# Reading the interface of a minibinder and an MPN domain protein

The target, from a Paenibacillus MPN domain-containing protein: MTAFQGNLQPIKLNASVQQALGKHMLTCYPHEACGVLLGAAAAGGMRIDRYLPMRNVAPDPLHAFVPDPQEWVAALYLKPAPVGIFHSHPHTAPWPSSADIRGLSSLGAEFQVYLIGSPGLSSSAPRLNGFLIGRHLDANGKPSCTLLQSTLTLC

The starting design, a 91-residue minibinder: MTDDDRERAEIAAALRGAPPAYLSAWIDALSAVIAEDDPEEDAEIVRSLSSVRDALVAVRDGRTPEIRLDSRFERQLFRTIAFIFGKLVPN

Predicted complex (target, then binder):
């Protein structure tokens, strides 16, 4: 079932968040960049106020991301709490893979936003896509997740 | 079987699937955070971090983990770790 685009809340970033995401993707290249997004629900959508870049400690950081555990735990103390996650695809389009979606049902409901980016290489600008995490039950009554592409508004 | 019992079983299964080196990295990170916290001001957080760390230690050592979901912070951390470890399944 495709998402209902007309009913989706937009995801709002300010220029400093966009810049931080872009910088982090380039710094990590050719490894996947990852981190958490801080923000809150607001009138008209989800507002992202800050990006916290994290070291990727995956055993294969070219093809997977695992945020540094100490940085992740420290972020959980913050106010406001994390509301989203980010990672980059250094070599492919910023669209969710089946592996990205497969693990989402474990993620707590406080995480509502998933941003995926591709770094800008040579003369190309970085690309960034925003998704809301849709939670539902599948045909067997088990928890399932989808990533629902939403409008990404830079402000 | 309660919804909490199902959630605990799912988390435990995800933890058992984790590569041993990654379990060790998370155990070390949690221990470092616990050591840096002020136990007089952060007692409930320290208890929650210790509970999660002890569950990971149990898995590392081949024992059955106790998954306590008594606080929102414990649940949040367990679910985040289960998500992250799920991404490490070999292709």
């Amino acid at each position: 079932m495709t998402a209902f685009q007309g009913n989706l809340q937009p995801i709002k970033l300010n220029a400093s968040v966009q810049q931080a995401l872009g910088k982090h993707m380039l710094t990590c290249y050719p490894h996947e960049a990852c981190g958490v997004l801080l923000g809150a629900a607001a009138a008209g959508g989800m507002r992202i106020d800050r990006y916290l870049p994290m070291r990727n400690v995956a055993p294969d950081p070219l093809h997977a991301f695992v945020p540094d555990p100490q940085e992740w735990v420290a972020a959980l103390y913050l106010k406001p709490a994390p509301v989203g996650i980010f990672h980059s695809h250094p070599h492919t389009a910023p669209w969710p893979s089946s592996a990205d979606i497969r693990g989402l049902s474990s993620l707590g409901a406080e995480f509502q936003v998933y941003l995926i980016g591709s770094p800008g290489l040579s003369s190309s600008a970085p690309r960034l896509n925003g998704f809301l995490i849709g939670r539902h039950l599948d045909a067997n009554g088990k928890p399932s997740c989808t990533l629902l592409q939403s409008t990404l508004t830079l402000c | 079987m309660t919804d909490d019992d199902r959630e605990r079983a799912e988390i435990a299964a995800a933890l058992r699937g984790a590569p041993p080196a990654y379990l060790s990295a998370w155990i070390d990170a949690l221990s470092a955070v616990i050591a840096e916290d002020d136990p007089e001001e952060d007692a409930e957080i320290v208890r929650s971090l210790s509970s999660v760390r002890d569950a990971l230690v149990a898995v590392r050592d081949g024992r059955t983990p106790e998954i306590r979901l008594d606080s929102r912070f414990e649940r949040q951390l367990f679910r985040t770790i289960a998500f992250i470890f799920g991404k490490l399944v070999p292709n």

The site centres on a target helix carrying Pro69, Trp72, Val73 and Leu76, followed by Tyr77. Helices 2 and 4 of the binder cover this largely hydrophobic patch, while helix 4 and the tail after it reach the target loops around Phe65 and Ser106. Every structure and binding effect here is computed rather than measured.

Below, target residues are marked as such, and all others belong to the binder. Each variant is made from and compared with the working design, the best so far.

## The helical face and its edges

Does binding go up, down or stay flat after tryptophan 26 to leucine, leucine 77 to histidine and lysine 87 to asparagine? Far down, in the prediction. Trp26 normally covers target Pro69, Trp72 and Val73, Leu77 meets target Leu76, and Lys87 pairs with target Asp100. The variant cannot be placed reliably, so lost hydrophobic cover is only a plausible cause.

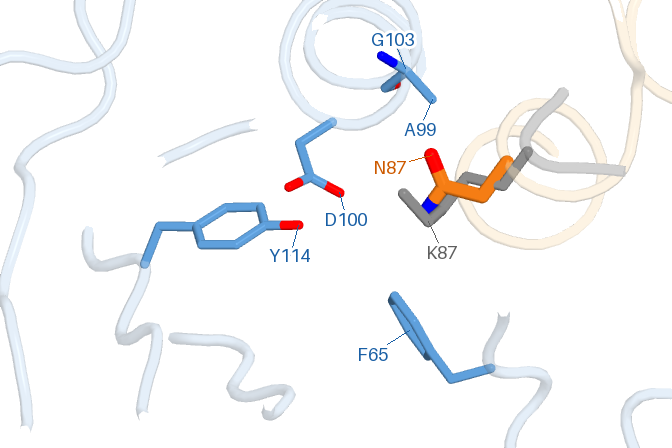
Lysine 87 to asparagine near target Phe65 and Asp100, with the old side chain gray, the new orange and target residues blue. Each close-up shows one of several predicted models, with close polar atoms joined by dashes; a bond that most other predictions lack is treated as absent in the text.

Could glutamine 76 to asparagine and lysine 87 to phenylalanine tighten the hold? No, the predicted hold is much looser. The pose is uncertain, but the shorter asparagine may miss Gln76's hydrogen bond to target Glu110, and phenylalanine cannot form a salt bridge.

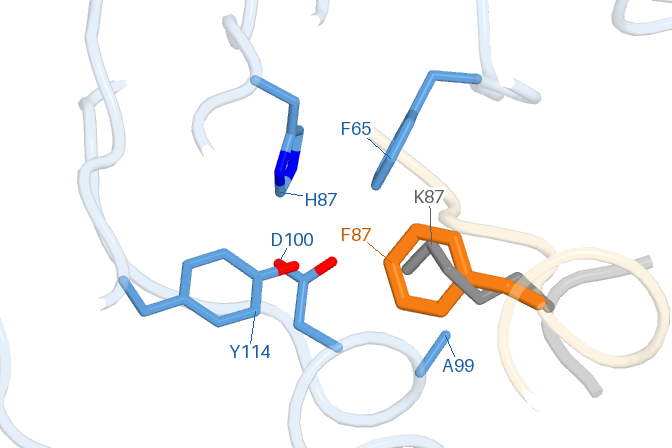
Lysine 87 to phenylalanine near target Phe65 and Asp100.

Do alanine 29 to valine, leucine 49 to tryptophan and alanine 82 to histidine improve, impair or maintain binding? They are predicted to impair it greatly, leaving no dependable pose. All three add bulk, and Ala29 already lies against target Pro69 and Gln70, so crowding is possible.

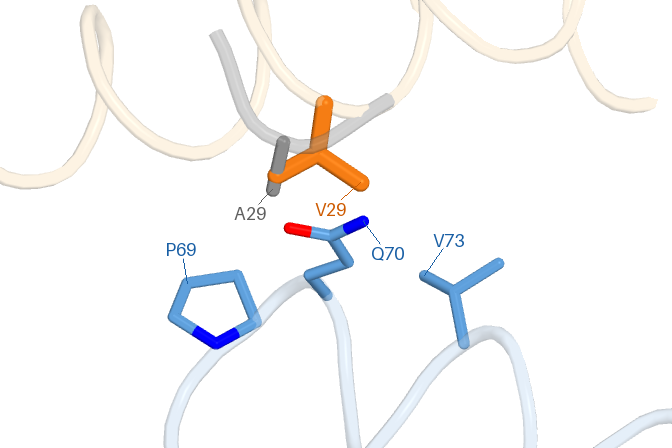
Alanine 29 to valine beside target Pro69 and Gln70.

Which way does binding move after arginine 6 to isoleucine, glutamine 76 to lysine and arginine 79 to histidine? Predicted binding goes down. Arg6 has no lasting target contact, whereas Gln76 hydrogen-bonds to target Glu110 and Arg79 to the backbone of target Ser105 and Ser106. Those bonds may suffer, though the new contacts are unresolved.

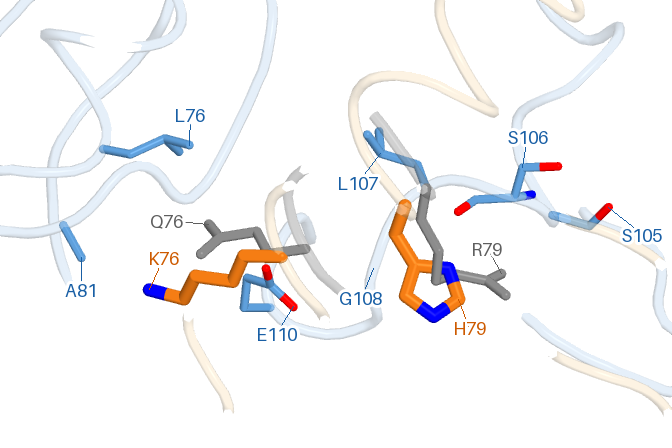
Arginine 79 to histidine and glutamine 76 to lysine near target Ser106 and Glu110.

Might alanine 25 to isoleucine and phenylalanine 73 to leucine give a firmer grip? Yes, the modelled grip is far firmer. Ala25 only grazes target Pro69, but isoleucine reaches target Val57, Pro59 and Pro69. Leu73 gives up phenylalanine's contact with target Tyr77. Added hydrophobic burial at 25 may explain the gain, although neither substitution is tested alone. Both enter the working design.

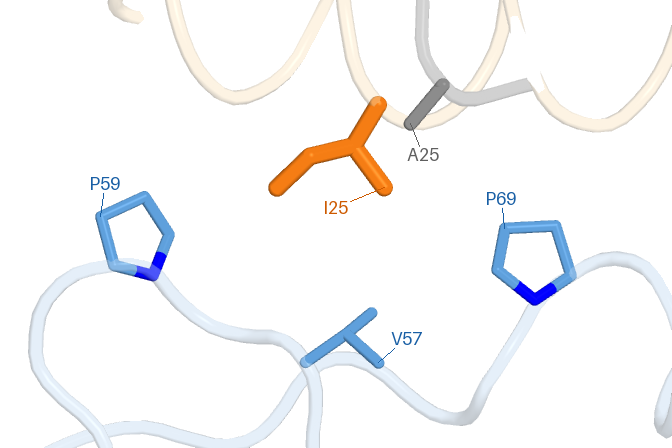
Alanine 25 to isoleucine near target Val57, Pro59 and Pro69.

Would arginine 6 to aspartate, isoleucine 25 to glutamate and arginine 79 to threonine help, harm or preserve binding? They are expected to harm it severely. No clear pose emerges, but glutamate would bring charge among Ile25's nonpolar partners, and threonine may fall short of target Gly108, which Arg79 touches.

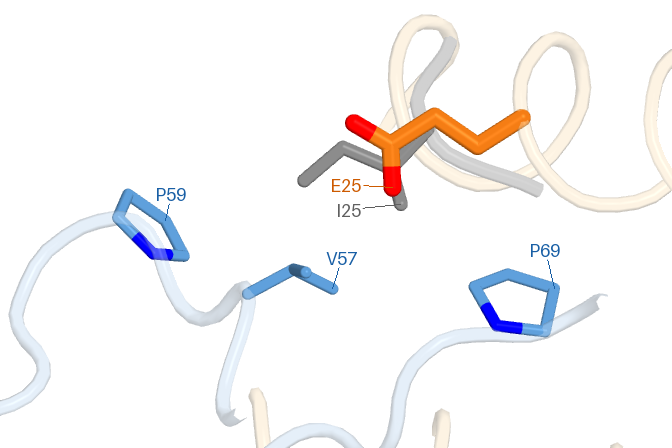
Isoleucine 25 to glutamate near target Val57, Pro59 and Pro69.

## The tail and helix 2

Is binding up, down or flat after tyrosine 22 to valine, isoleucine 84 to tryptophan and glycine 86 to arginine? Up, as computed. Ile84 meets target Val66 and Pro67, while the broader tryptophan spans target Phe65, Pro67 and Trp72. Arg86 adds a hydrogen bond to target Ser106. These gains may outweigh the loss of Tyr22's packing around target Pro59. All three carry forward.

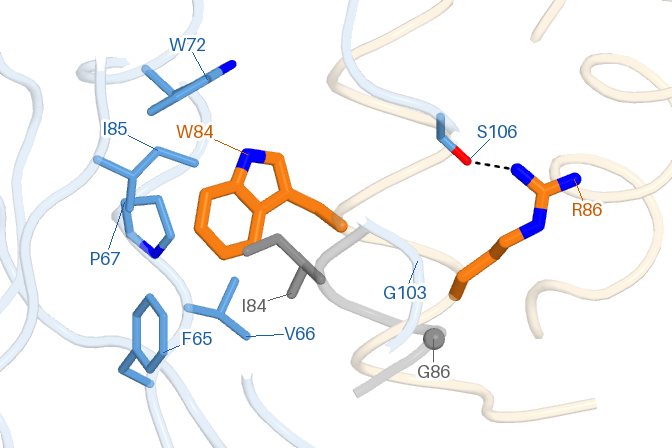
Isoleucine 84 to tryptophan and glycine 86 to arginine near target Phe65, Trp72 and Ser106.

Could phenylalanine 83 to tyrosine, tryptophan 84 to proline and lysine 87 to glutamate strengthen the hold? No, it is predicted to weaken sharply. Placement is doubtful, but tyrosine would bring a hydroxyl toward target Ile85, Leu104 and Leu107, proline removes a broad ring, and glutamate might repel target Asp100.

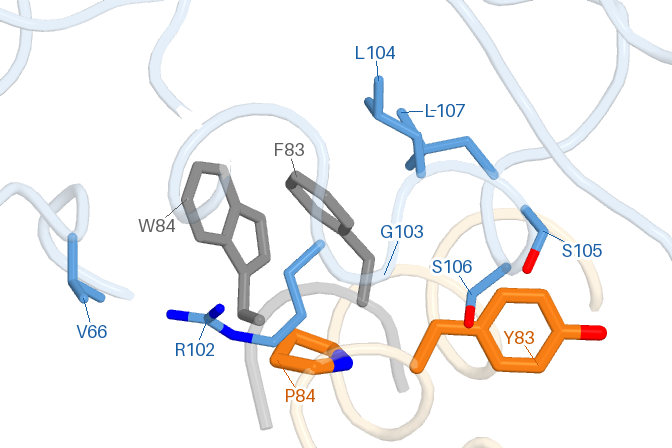
Phenylalanine 83 to tyrosine and tryptophan 84 to proline, laid onto the earlier pose near target Val66 and Leu107.

Do tryptophan 26 to arginine, leucine 77 to lysine and lysine 87 to tyrosine improve, impair or maintain binding? They greatly impair modelled binding. Trp26 and Leu77 together cover target Pro69, Trp72, Val73 and Leu76. Burying two charges there would probably be costly, though no trustworthy pose confirms it.

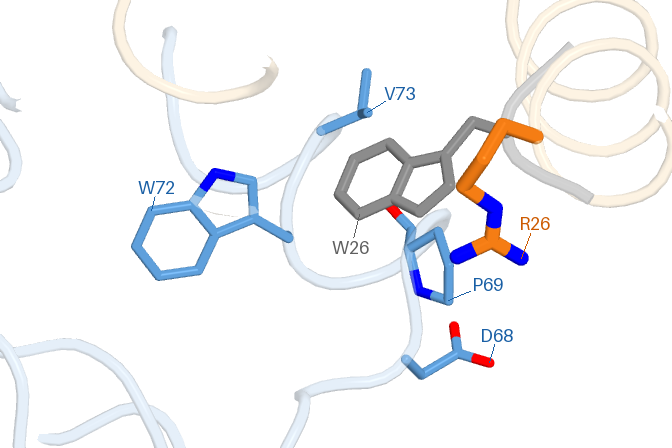
Tryptophan 26 to arginine, laid onto the earlier pose near target Pro69, Trp72 and Val73.

Does binding rise, fall or stay level after alanine 29 to asparagine and arginine 86 to aspartate? It falls steeply in the prediction, with no settled pose. Asparagine may crowd target Pro69 and Gln70, as valine might, and aspartate may not reach Arg86's partner, target Ser106.

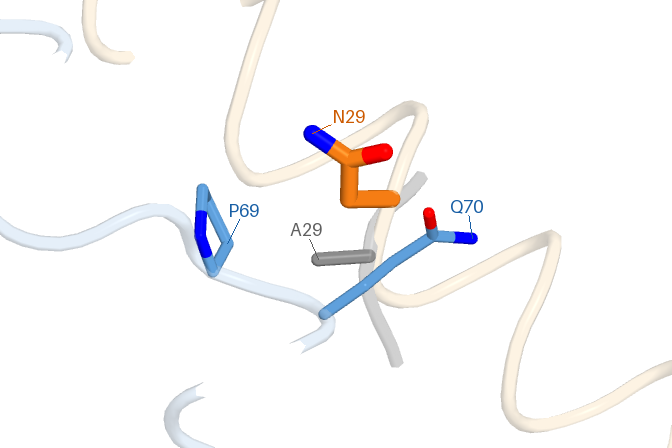
Alanine 29 to asparagine beside target Pro69 and Gln70.

Can isoleucine 25 to threonine, tryptophan 26 to isoleucine and proline 90 to glutamate tighten the grip? No, the computed grip is far looser. Thr25 trades target Pro69 for Val57, and Ile26 keeps target Pro69 but loses Trp72 and Val73. Position 90 hardly engages either way, so thinner packing along helix 2 seems the likelier cause.

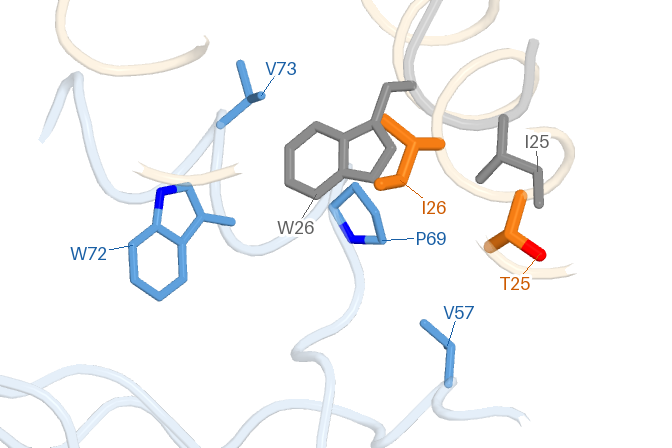
Tryptophan 26 to isoleucine and isoleucine 25 to threonine near target Val57, Pro69 and Trp72.

## Helix 4 and its neighbours

Should glutamate 36 to glutamine and threonine 80 to tyrosine help, harm or preserve binding? The prediction is substantial harm. Gln36 loses glutamate's hydrogen bond to target Gln70. Tyr80 still touches target Trp72, Leu107 and Phe111, but lacks threonine's hydrogen bond to that tryptophan. Extra bulk apparently does not compensate for these polar contacts.

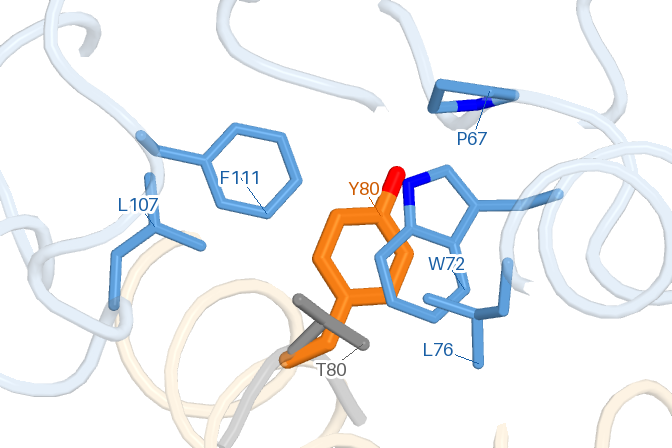
Threonine 80 to tyrosine among target Trp72, Leu107 and Phe111.

Where does binding go after isoleucine 25 to valine, leucine 73 to isoleucine and arginine 86 to asparagine? Far down, as modelled. Val25 retains target Pro69, Ile73 keeps target Tyr77 but loses Leu76, and Asn86 no longer hydrogen-bonds to target Ser106. These modest changes do not fully explain so large a drop.

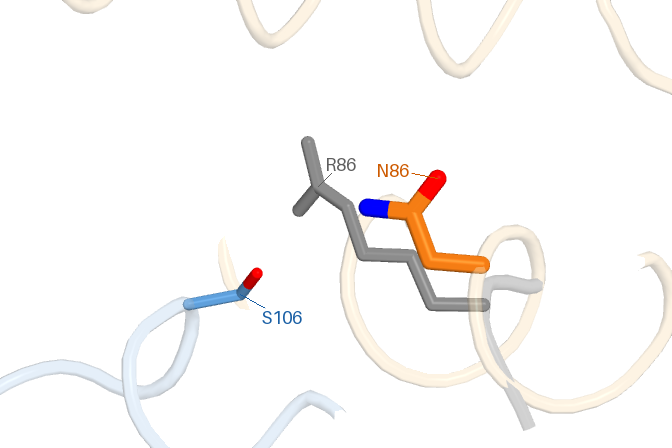
Arginine 86 to asparagine beside target Ser106.

Could threonine 80 to valine and phenylalanine 83 to isoleucine secure a tighter hold? No, a much looser one is expected. Valine lacks the hydroxyl that bonds to target Trp72, and isoleucine may underfill Phe83's place among target Ile85, Leu104 and Leu107. The variant's own contacts remain uncertain.

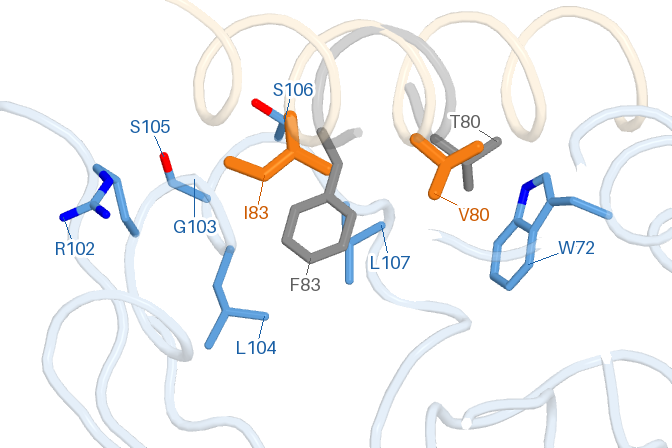
Phenylalanine 83 to isoleucine and threonine 80 to valine, laid onto the earlier pose near target Trp72 and Leu107.

Do aspartate 37 to leucine and glutamine 76 to arginine improve, impair or maintain binding? They improve predicted binding. Leu37 replaces a hydrogen bond to target Tyr77 with packing. Where glutamine hydrogen-bonds to target Glu110, arginine forms a salt bridge, also touching target Pro82 and bonding to the backbone of target Leu76. Either substitution may contribute, and both join the working design.

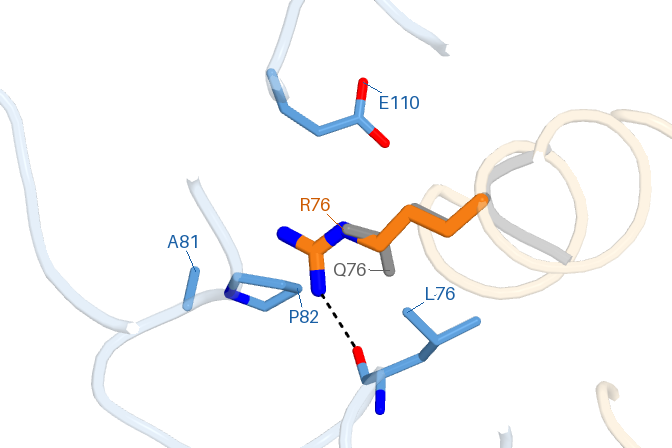
Glutamine 76 to arginine near target Leu76, Pro82 and Glu110.

Is binding higher, lower or unchanged after isoleucine 25 to alanine, arginine 76 to lysine and lysine 87 to glutamine? Much lower, by prediction. Ala25 scarcely reaches target Pro69. Lys76 touches target Glu110 without arginine's salt bridge or backbone bond, suggesting that charge alone is insufficient. Position 87 switches its hydrogen bonding from target Ala99 to Arg102.

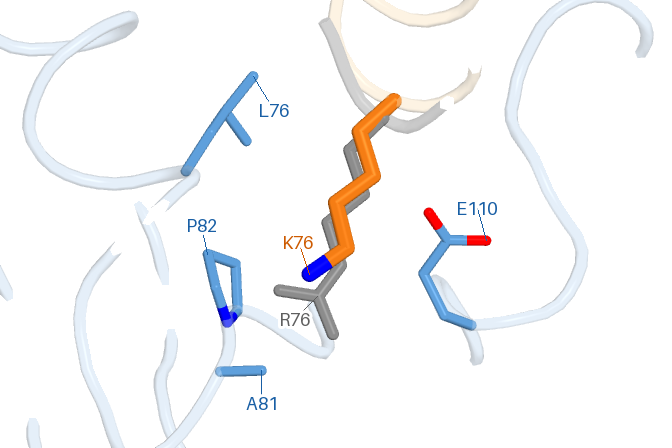
Arginine 76 to lysine near target Leu76, Pro82 and Glu110.

Might valine 33 to methionine, leucine 77 to glutamate and arginine 79 to phenylalanine firm up the hold? No, the modelled hold loosens greatly. Met33 loses target Ala74 and Tyr77, while Glu77 exchanges packing against target Val73 and Leu76 for a hydrogen bond to target Tyr77. Phe79 settles against target Ser106, seemingly too little to offset the eroded hydrophobic centre.

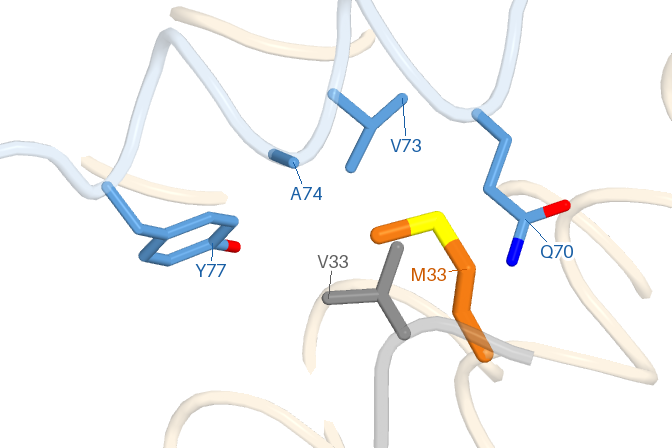
Valine 33 to methionine near target Val73, Ala74 and Tyr77.

Would arginine 76 to glutamine, tryptophan 84 to proline and lysine 87 to proline improve, impair or maintain binding? They are predicted to improve it, and all are kept. The pose shifts: Gln76 bonds to the backbone of target Ser106 and Gly108, while Arg72 takes over Arg76's links to target Leu76 and Glu110. Both prolines merely brush the target, and Phe85 now covers Trp84's former partners. Proline 84 also appears in a much poorer variant, so its effect probably depends on its neighbours.

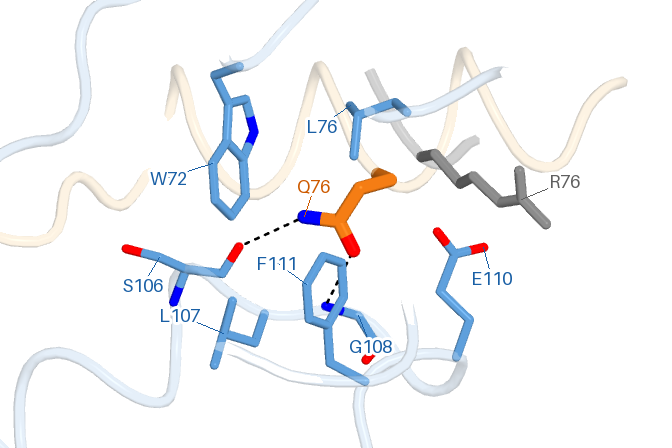
Arginine 76 to glutamine near target Leu76, Ser106, Gly108 and Glu110.

## The whole interface

The best design overall, predicted to bind far better than the start: MTDDDRERAEIAAALRGAPPAVLSIWIDALSAVIAELDPEEDAEIVRSLSSVRDALVAVRDGRTPEIRLDSRLERQLFRTIAFPFRPLVPN

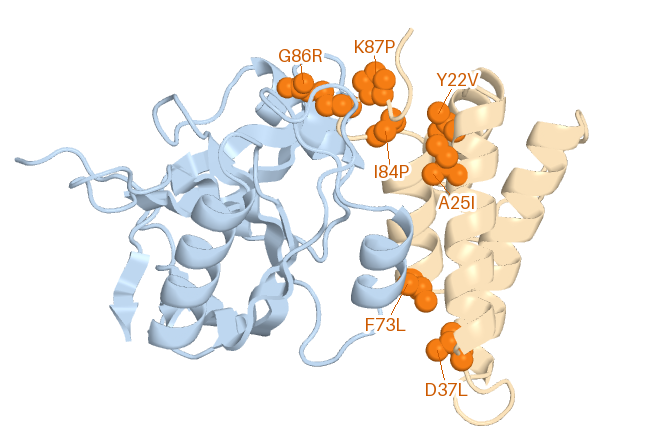
The final complex, target pale blue and binder pale orange, with side chains that differ from the start as orange spheres.

What does this target want? Since the substitutions come in groups, the answer is an inference. The predictions favor continuous hydrophobic cover from target Pro69 to Tyr77: isoleucine at 25, tryptophan at 26, a small alanine at 29, valine at 33, and leucines at 37, 73 and 77.

Around that centre, they favor the hydroxyl of Thr80 for target Trp72, an arginine at 72 or 76 for target Glu110, and hydrogen-bond donors such as Gln76 and Arg79 for the backbone around target Ser106. The tail can rearrange, but both leading designs retain Phe83 and Arg86 and put an aromatic ring, from 84 or 85, against target Phe65, Pro67 and Trp72.

The predictions disfavor variants with charge at 25, 26 or 77, smaller side chains at 25 or 26, extra bulk at 29, or replacements that sacrifice Thr80's hydrogen bond.